Designing a nanobody against ribosome-binding factor A

How does a binder grip a surface that mixes charged helices, exposed loops and strands bearing hydrophobic side chains? It must cover the nonpolar groups while replacing the water it strips from polar ones. That is the problem posed by this site on ribosome-binding factor A from Geobacillus kaustophilus.

Target sequence: MNIRATRVGEQMKKELSDIISRRLKDPRIGFVTVTDVRVTGDLQQAKVYISVLGDDKQRENTLKALEKAKGFIRSEIGQRIRLRKTPEIFFEIDETMEYGSRIEQLIRQISSDDHPAKEADGEPNNG

Starting nanobody: EVQLVESGGRLVRTGGSLRLSCAASGRTSNIVKMGWFRQAPGKEREVVAAIYSSSDGTWHADFVKGRFTISRDNAKNTVYLQMNSLKPEDTAVYYCAARWIDTDTYAQYIYWGQGTQVTVSS

Computed backbone of the complex, before any changes:
């Protein structure tokens, strides 16, 4: 059970990364990384965590665009992963790399300075 | 495995125009999106515009909408930023970025160029 949900989550992460990055045409979708996909044990629901480069408005616009494309995304997943029923998809912003910040409502300077260099796992390849 | 080289940044007067170029080399086939970011002294880096590699989709930040246009030449693996009606607040180092994804291994990277300085004078 837990192993099966984990395997489906890993496969969904691969396919969603491709679909969102290569198949969607909505210009409101910013620089998106699929950071994790967590599938429930009954395989009925999947939470898709994303990171979006940019400010809060960019993140909001990206989420709205992904929600509008949800039908297309589920259709693509269903063609790529042959499950009896494609899990329902819920998009959430990945907040694990950020902080609680400042005195004002949304701020961000100190924590951003502490770890802005930790992007994806890989190092830059300079050829 | 990808190198990005920006060019075209220079001093220009308010109201002027400028075109930036970003040439990509190396394993460019896995680039899924390219974009322009900028960072002024003492400010956070912010996204300016982006373009998908496999579609005509483009995106521009509200603060440059109607003034800046991103485009690409796929034969040259080059992305451009046409900057019109420039304002002093557009003064910044402009960086090119590429989103790179290996569809077999899920490796996900963002490659950055070295930046090109744009200065807009009164």
């Amino acid at each position: 059970m837990n192993i099966r949900a984990t395997r489906v989550g890993e496969q969904m992460k691969k396919e969603l990364s491709d679909i969102i990055s290569r198949r969607l045409k909505d210009p409101r979708i910013g620089f998106v990384t699929v950071t994790d996909v967590r599938v429930t044990g009954d395989l009925q629901q999947a939470k898709v965590y994303i990171s979006v480069l940019g400010d809060d408005k960019q993140r909001e616009n990206t989420l709205k665009a992904l929600e509008k494309a949800k039908g297309f995304i589920r259709s693509e997943i269903g063609q790529r992963i042959r499950l009896r029923k494609t899990p329902e998809i819920f998009f959430e912003i990945d907040e694990t790399m950020e902080y609680g910040s400042r005195i004002e409502q949304l701020i961000r300077q100190i924590s951003s300075d502490d770890h802005p260099a930790k992007e994806a796992d890989g190092e830059p390849n300079n050829g | 495995e990808v190198q990005l080289v920006e060019s075209g940044g220079r001093l220009v007067r308010t109201g002027g125009s400028l075109r930036l170029s970003c040439a990509a080399s190396g394993r460019t086939s896995n680039i899924v999106k390219m974009g322009w970011f900028r960072q002024a002294p003492g400010k956070e880096r912010e996204v300016v515009a982006a373009i998908y590699s496999s579609s005509d989709g483009t995106w521009h930040a509200d603060f440059v909408k109607g003034r800046f246009t991103i485009s690409r030449d796929n034969a040259k693996n080059t992305v451009y930023l046409q900057m019109n009606s420039l304002k002093p607040e557009d003064t910044a180092v402009y960086y090119c970025a590429a989103r790179w994804i290996d569809t077999d291994t899920y490796a996900q990277y963002i490659y950055w160029g070295q930046g090109t300085q744009v200065t807009v004078s009164s």

All structures and outcomes here are computed, and none is confirmed by experiment. Numbering runs sequentially along each chain, without an antibody scheme. Mutations are always in the binder, and each design is compared with the parent sequence, the best so far.

1. Q: The starting nanobody has no reliable pose from which to read contacts. What do A50->V in CDR2 and R99->H in CDR3 do? A: The predicted effect is positive, and both are carried forward. A defined pose appears, with binder V50 and H99 against target F31. Nonpolar contact with that ring may help, but neither mutation can be credited alone.

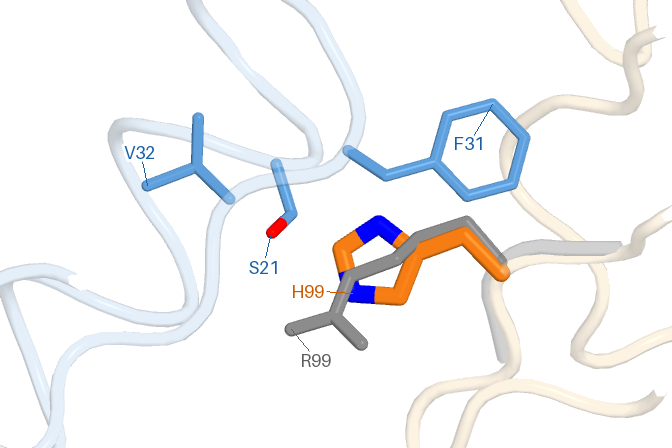
R99->H near target S21, F31 and V32, with the old binder laid onto the new pose (old side chain gray, new orange, target residues blue). Each close-up shows one of several predicted models, with close polar atoms joined by dashes; only those that persist from model to model count as bonds in the text.

2. Q: In CDR3, A97 rests against target F31 and A98 grazes it. What follows from A97->Y and A98->Y? A: The design is strongly disfavored by the calculation and is dropped. No dependable pose remains, perhaps because the added rings crowd the interface or the base of the loop.

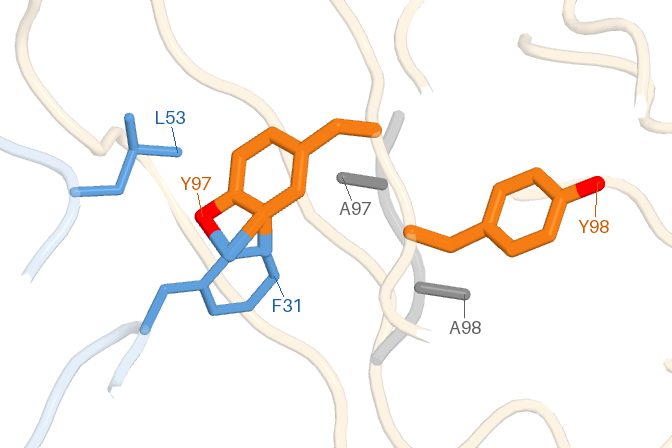
A97->Y and A98->Y beside target F31 and L53.

3. Q: K33 in CDR1 hydrogen-bonds to the backbone of target G30 and lies against F31. How does K33->N fare? A: It is predicted to weaken binding, so K33 stays. The pose becomes uncertain. Asparagine may be too short to combine backbone bonding with ring contact as lysine does.

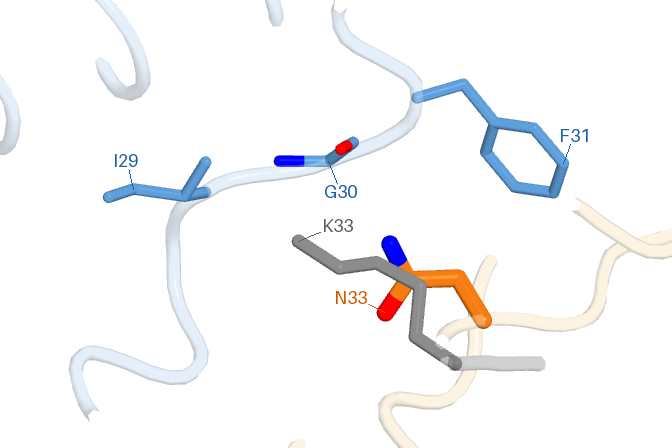
K33->N near target I29, G30 and F31.

4. Q: In CDR3, H99 touches target F31, while T103 has no consistent partner. What about H99->Y with T103->S? A: The pair underperforms in silico and is not kept. The binder loses its defined placement. Tyrosine's bulk is a plausible cause, although serine could also alter the loop.

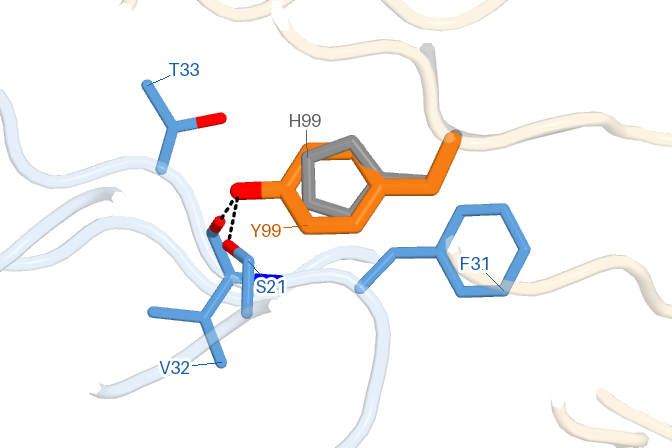
H99->Y near target S21, F31, V32 and T33.

5. Q: V32 in CDR1 meets target S21 and R22, and A107 in CDR3 makes no lasting contact. What do V32->T and A107->E do? A: They are predicted to improve binding and join the parent sequence. T32 keeps the same partners, and E107 gains none. In a shifted pose, binder H99 hydrogen-bonds to the backbone of target V32, and binder I101 reaches target S17. Threonine may suit its polar neighbors better, but its contribution is not isolated.

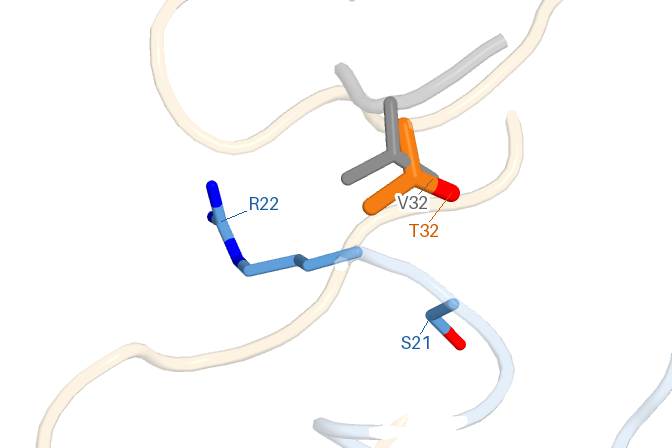
V32->T beside target S21 and R22.

6. Q: Q108 in CDR3 hydrogen-bonds to target S17 and nestles against S17 and T33. What is the effect of Q108->R? A: The predicted effect is strongly negative, and Q108 remains. No trustworthy pose emerges. A longer, charged side chain probably fits poorly between the target's helix and strand.

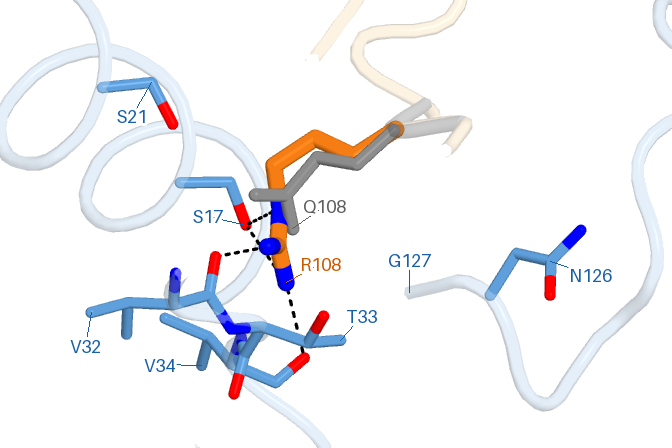
Q108->R near target S17, S21, V32, T33 and V34.

7. Q: R27 in CDR1 has no regular partner, and G57 in CDR2 only brushes target P27. How do R27->G and G57->M fare? A: They are slightly favored by the calculation, and both are kept. G27 stays out of contact, while M57 lies along target K25, D26 and P27. Binder Q108 adds a hydrogen bond to the backbone of target V34. Better coverage of the loop may explain the small gain, though either mutation could contribute.

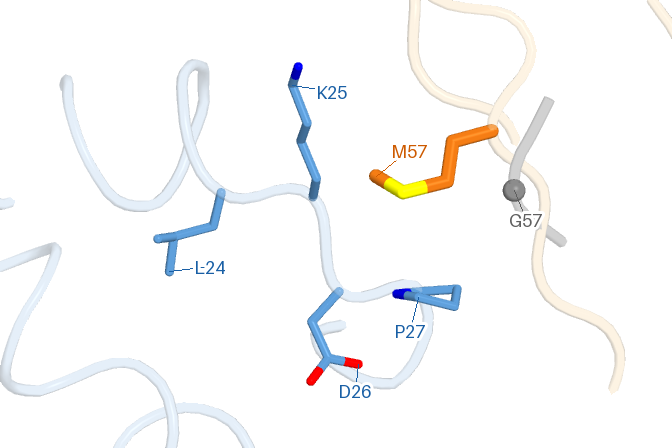
G57->M alongside target L24, K25, D26 and P27.

8. Q: Binder A97 and H99 touch target F31, and H99 bonds to the backbone of target V32. What do A97->I and H99->Q change? A: The predicted effect is about neutral, so the parent sequence stands. I97 touches target F31 and L53, and Q99 reproduces histidine's contacts. The binder's N-terminus gains contacts, but its M57 loses target D26 and its W59 loses target Q58. These changes may cancel.

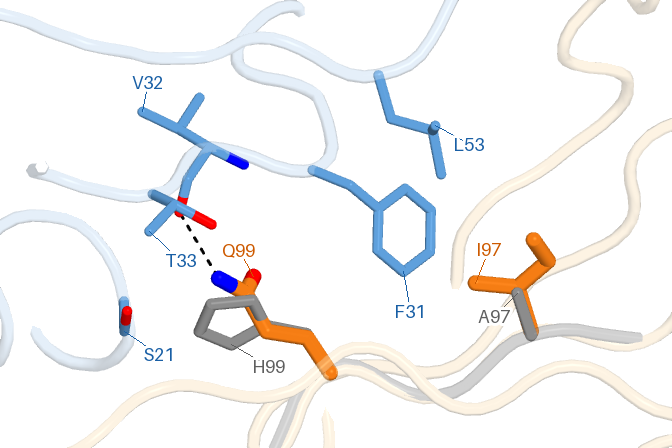
A97->I and H99->Q near target F31, V32 and L53, with the old binder overlaid on the new pose.

9. Q: Binder I101 touches target S17, while binder Q108 bonds to S17 and the V34 backbone and touches T33. What about I101->Q with Q108->H? A: The pair is predicted to impair binding and is discarded. Q101 hydrogen-bonds to target R22 and the S17 backbone. H108 keeps target S17 and T33 but lacks the V34 bond. Further contacts appear elsewhere, so contacts alone do not explain the decline; burying polar groups may cost more than their bonds return.

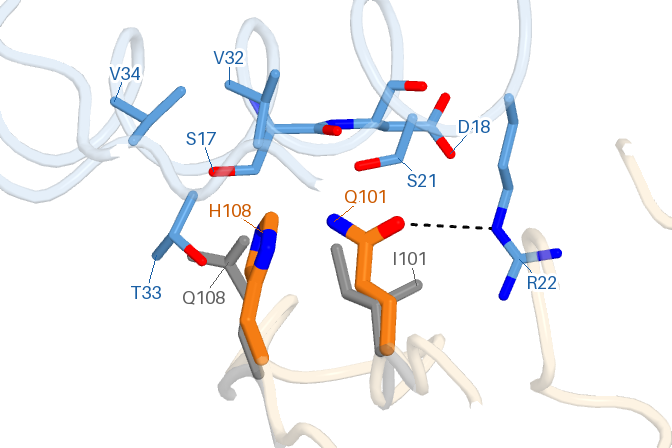
I101->Q and Q108->H near target S17, R22, T33 and V34, with the old binder overlaid on the new pose.

10. Q: Binder M57 covers target K25 through P27, and binder H99 engages target F31 and V32. What follows from M57->A and H99->Y? A: This design underperforms badly in silico, and neither mutation is kept. Its pose is unresolved. Alanine probably gives up loop coverage, and tyrosine at 99 is again suspect, though not tested alone.

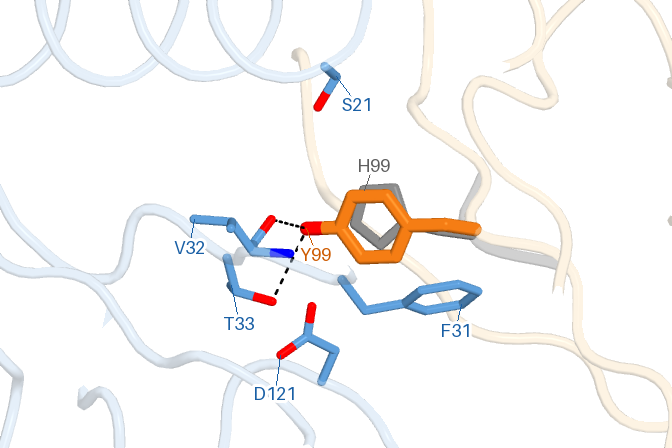
H99->Y near target S21, F31, V32 and T33, with the old binder overlaid on the new pose.

11. Q: Y106 in CDR3 leans on target K14. What does Y106->K do? A: It is predicted to strengthen binding and is carried forward. The pose shifts, and K106 lies along target K14, E15 and D18, forming a salt bridge with E15. Binder E44 also pairs with target R102. Attraction to the helix's acidic residues appears to outweigh repulsion from nearby target R80.

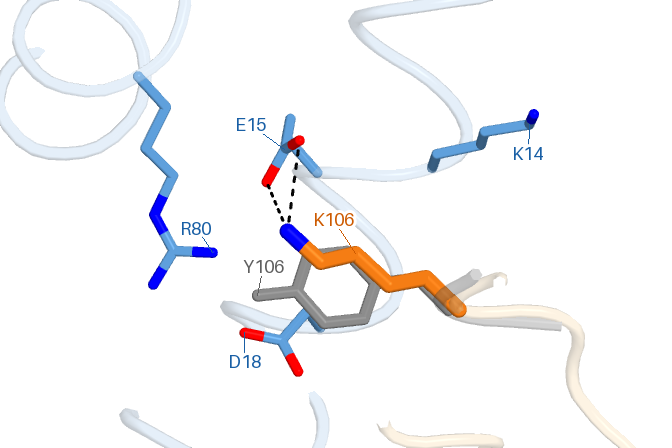
Y106->K near target K14, E15, D18 and R80, with the old binder overlaid on the new pose.

12. Q: In CDR2, M57 spans target K25 through P27, and T58 skims P27. How do M57->V and T58->L fare? A: Predicted binding is essentially unchanged, and the parent sequence is retained. Both new residues keep the old partners, suggesting that valine can also cover this loop. As the pose moves, binder Y52 loses target P27 while binder N30 gains target R22, possibly an even trade.

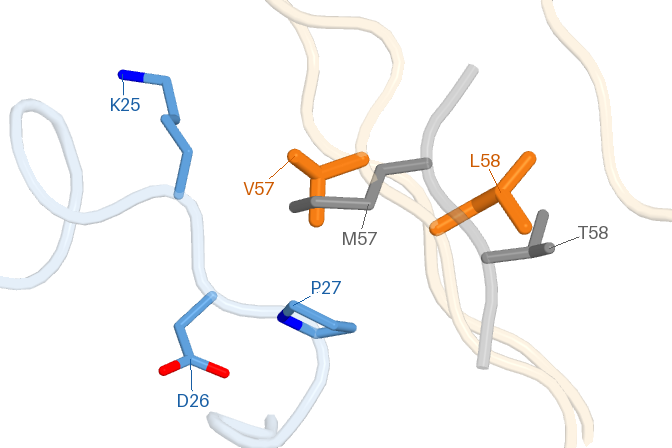
M57->V and T58->L beside target K25, D26 and P27.

13. Q: Binder V50 and H99 touch target F31, with H99 also bonded to the target V32 backbone. What about V50->A with H99->Q? A: The design outperforms the parent sequence in silico and replaces it. A50 and Q99 preserve those contacts in a shifted pose. Binder K33 gains a hydrogen bond to the target I29 backbone, and binder T103 to target R22. Binder Y52 switches its backbone bonding from target P27 and I29 to D26, and binder A97 leaves F31. Since H99->Q is about neutral alongside A97->I, the smaller residue at 50 may help the binder settle, but this is not isolated.

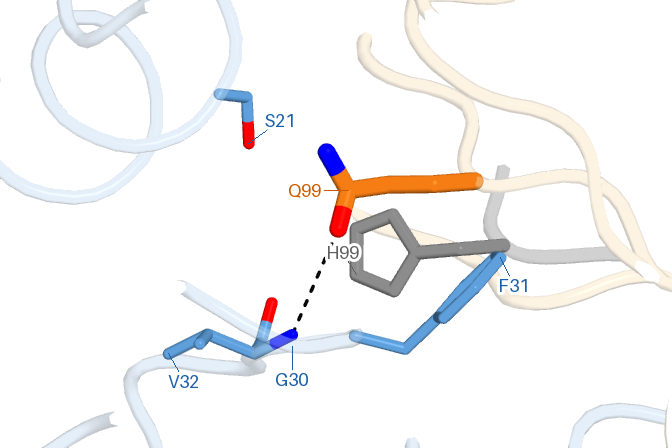
H99->Q near target S21, G30, F31 and V32.

14. Q: Binder K33 bonds to the target backbone at I29 and G30 and touches F31, while binder T103 bonds to target R22. What do K33->V and T103->Q do? A: They are predicted to weaken binding sharply and are rejected. V33 still touches F31 but loses the backbone bonds, and Q103 hardly reaches R22. The pose shifts, drawing binder A50 and I101 off their partners. Given design 3, losing lysine is probably part of the cause.

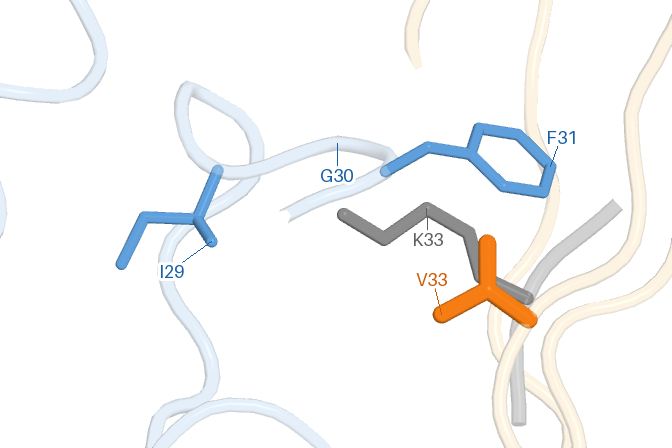
K33->V near target I29, G30 and F31.

Design 13 is the best overall and far outperforms the start in silico, with a confidently predicted interface. It carries R27->G, V32->T, G57->M, R99->Q, Y106->K and A107->E, with position 50 back to alanine.

Final sequence: EVQLVESGGRLVRTGGSLRLSCAASGGTSNITKMGWFRQAPGKEREVVAAIYSSSDMTWHADFVKGRFTISRDNAKNTVYLQMNSLKPEDTAVYYCAAQWIDTDTKEQYIYWGQGTQVTVSS

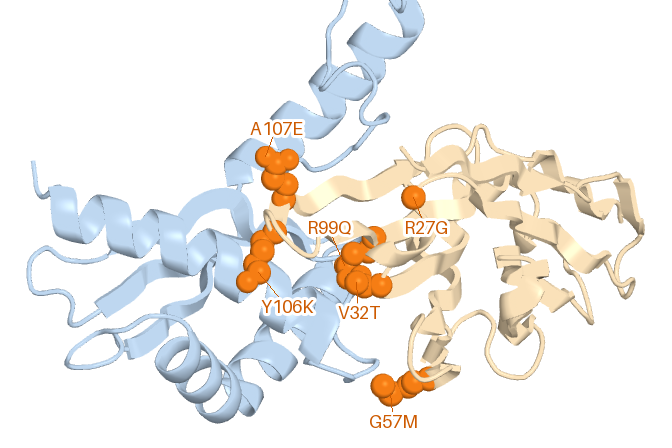
The final complex, with the target pale blue, the binder pale orange and side chains that differ from the start as orange spheres.

The predictions favor a binder that surrounds target F31 and hydrogen-bonds to the nearby backbone. Binder F37, A50 and I110 supply nonpolar contact, while lysine at 33 and glutamine at 99 both touch the ring and bond to the backbone. Histidine also serves at 99.

Along the target helix, they favor a neutral amide at binder 108 that bridges to the strand, a hydrophobic residue at 101, threonines at 32 and 103 near target R22, and lysine at 106 facing target E15. Methionine or valine at binder 57 covers the target's K25 to P27 loop. The calculations argue against shortening K33 or placing arginine at 108 and, from paired mutations only, against tyrosines at 97 through 99 and I101->Q with Q108->H.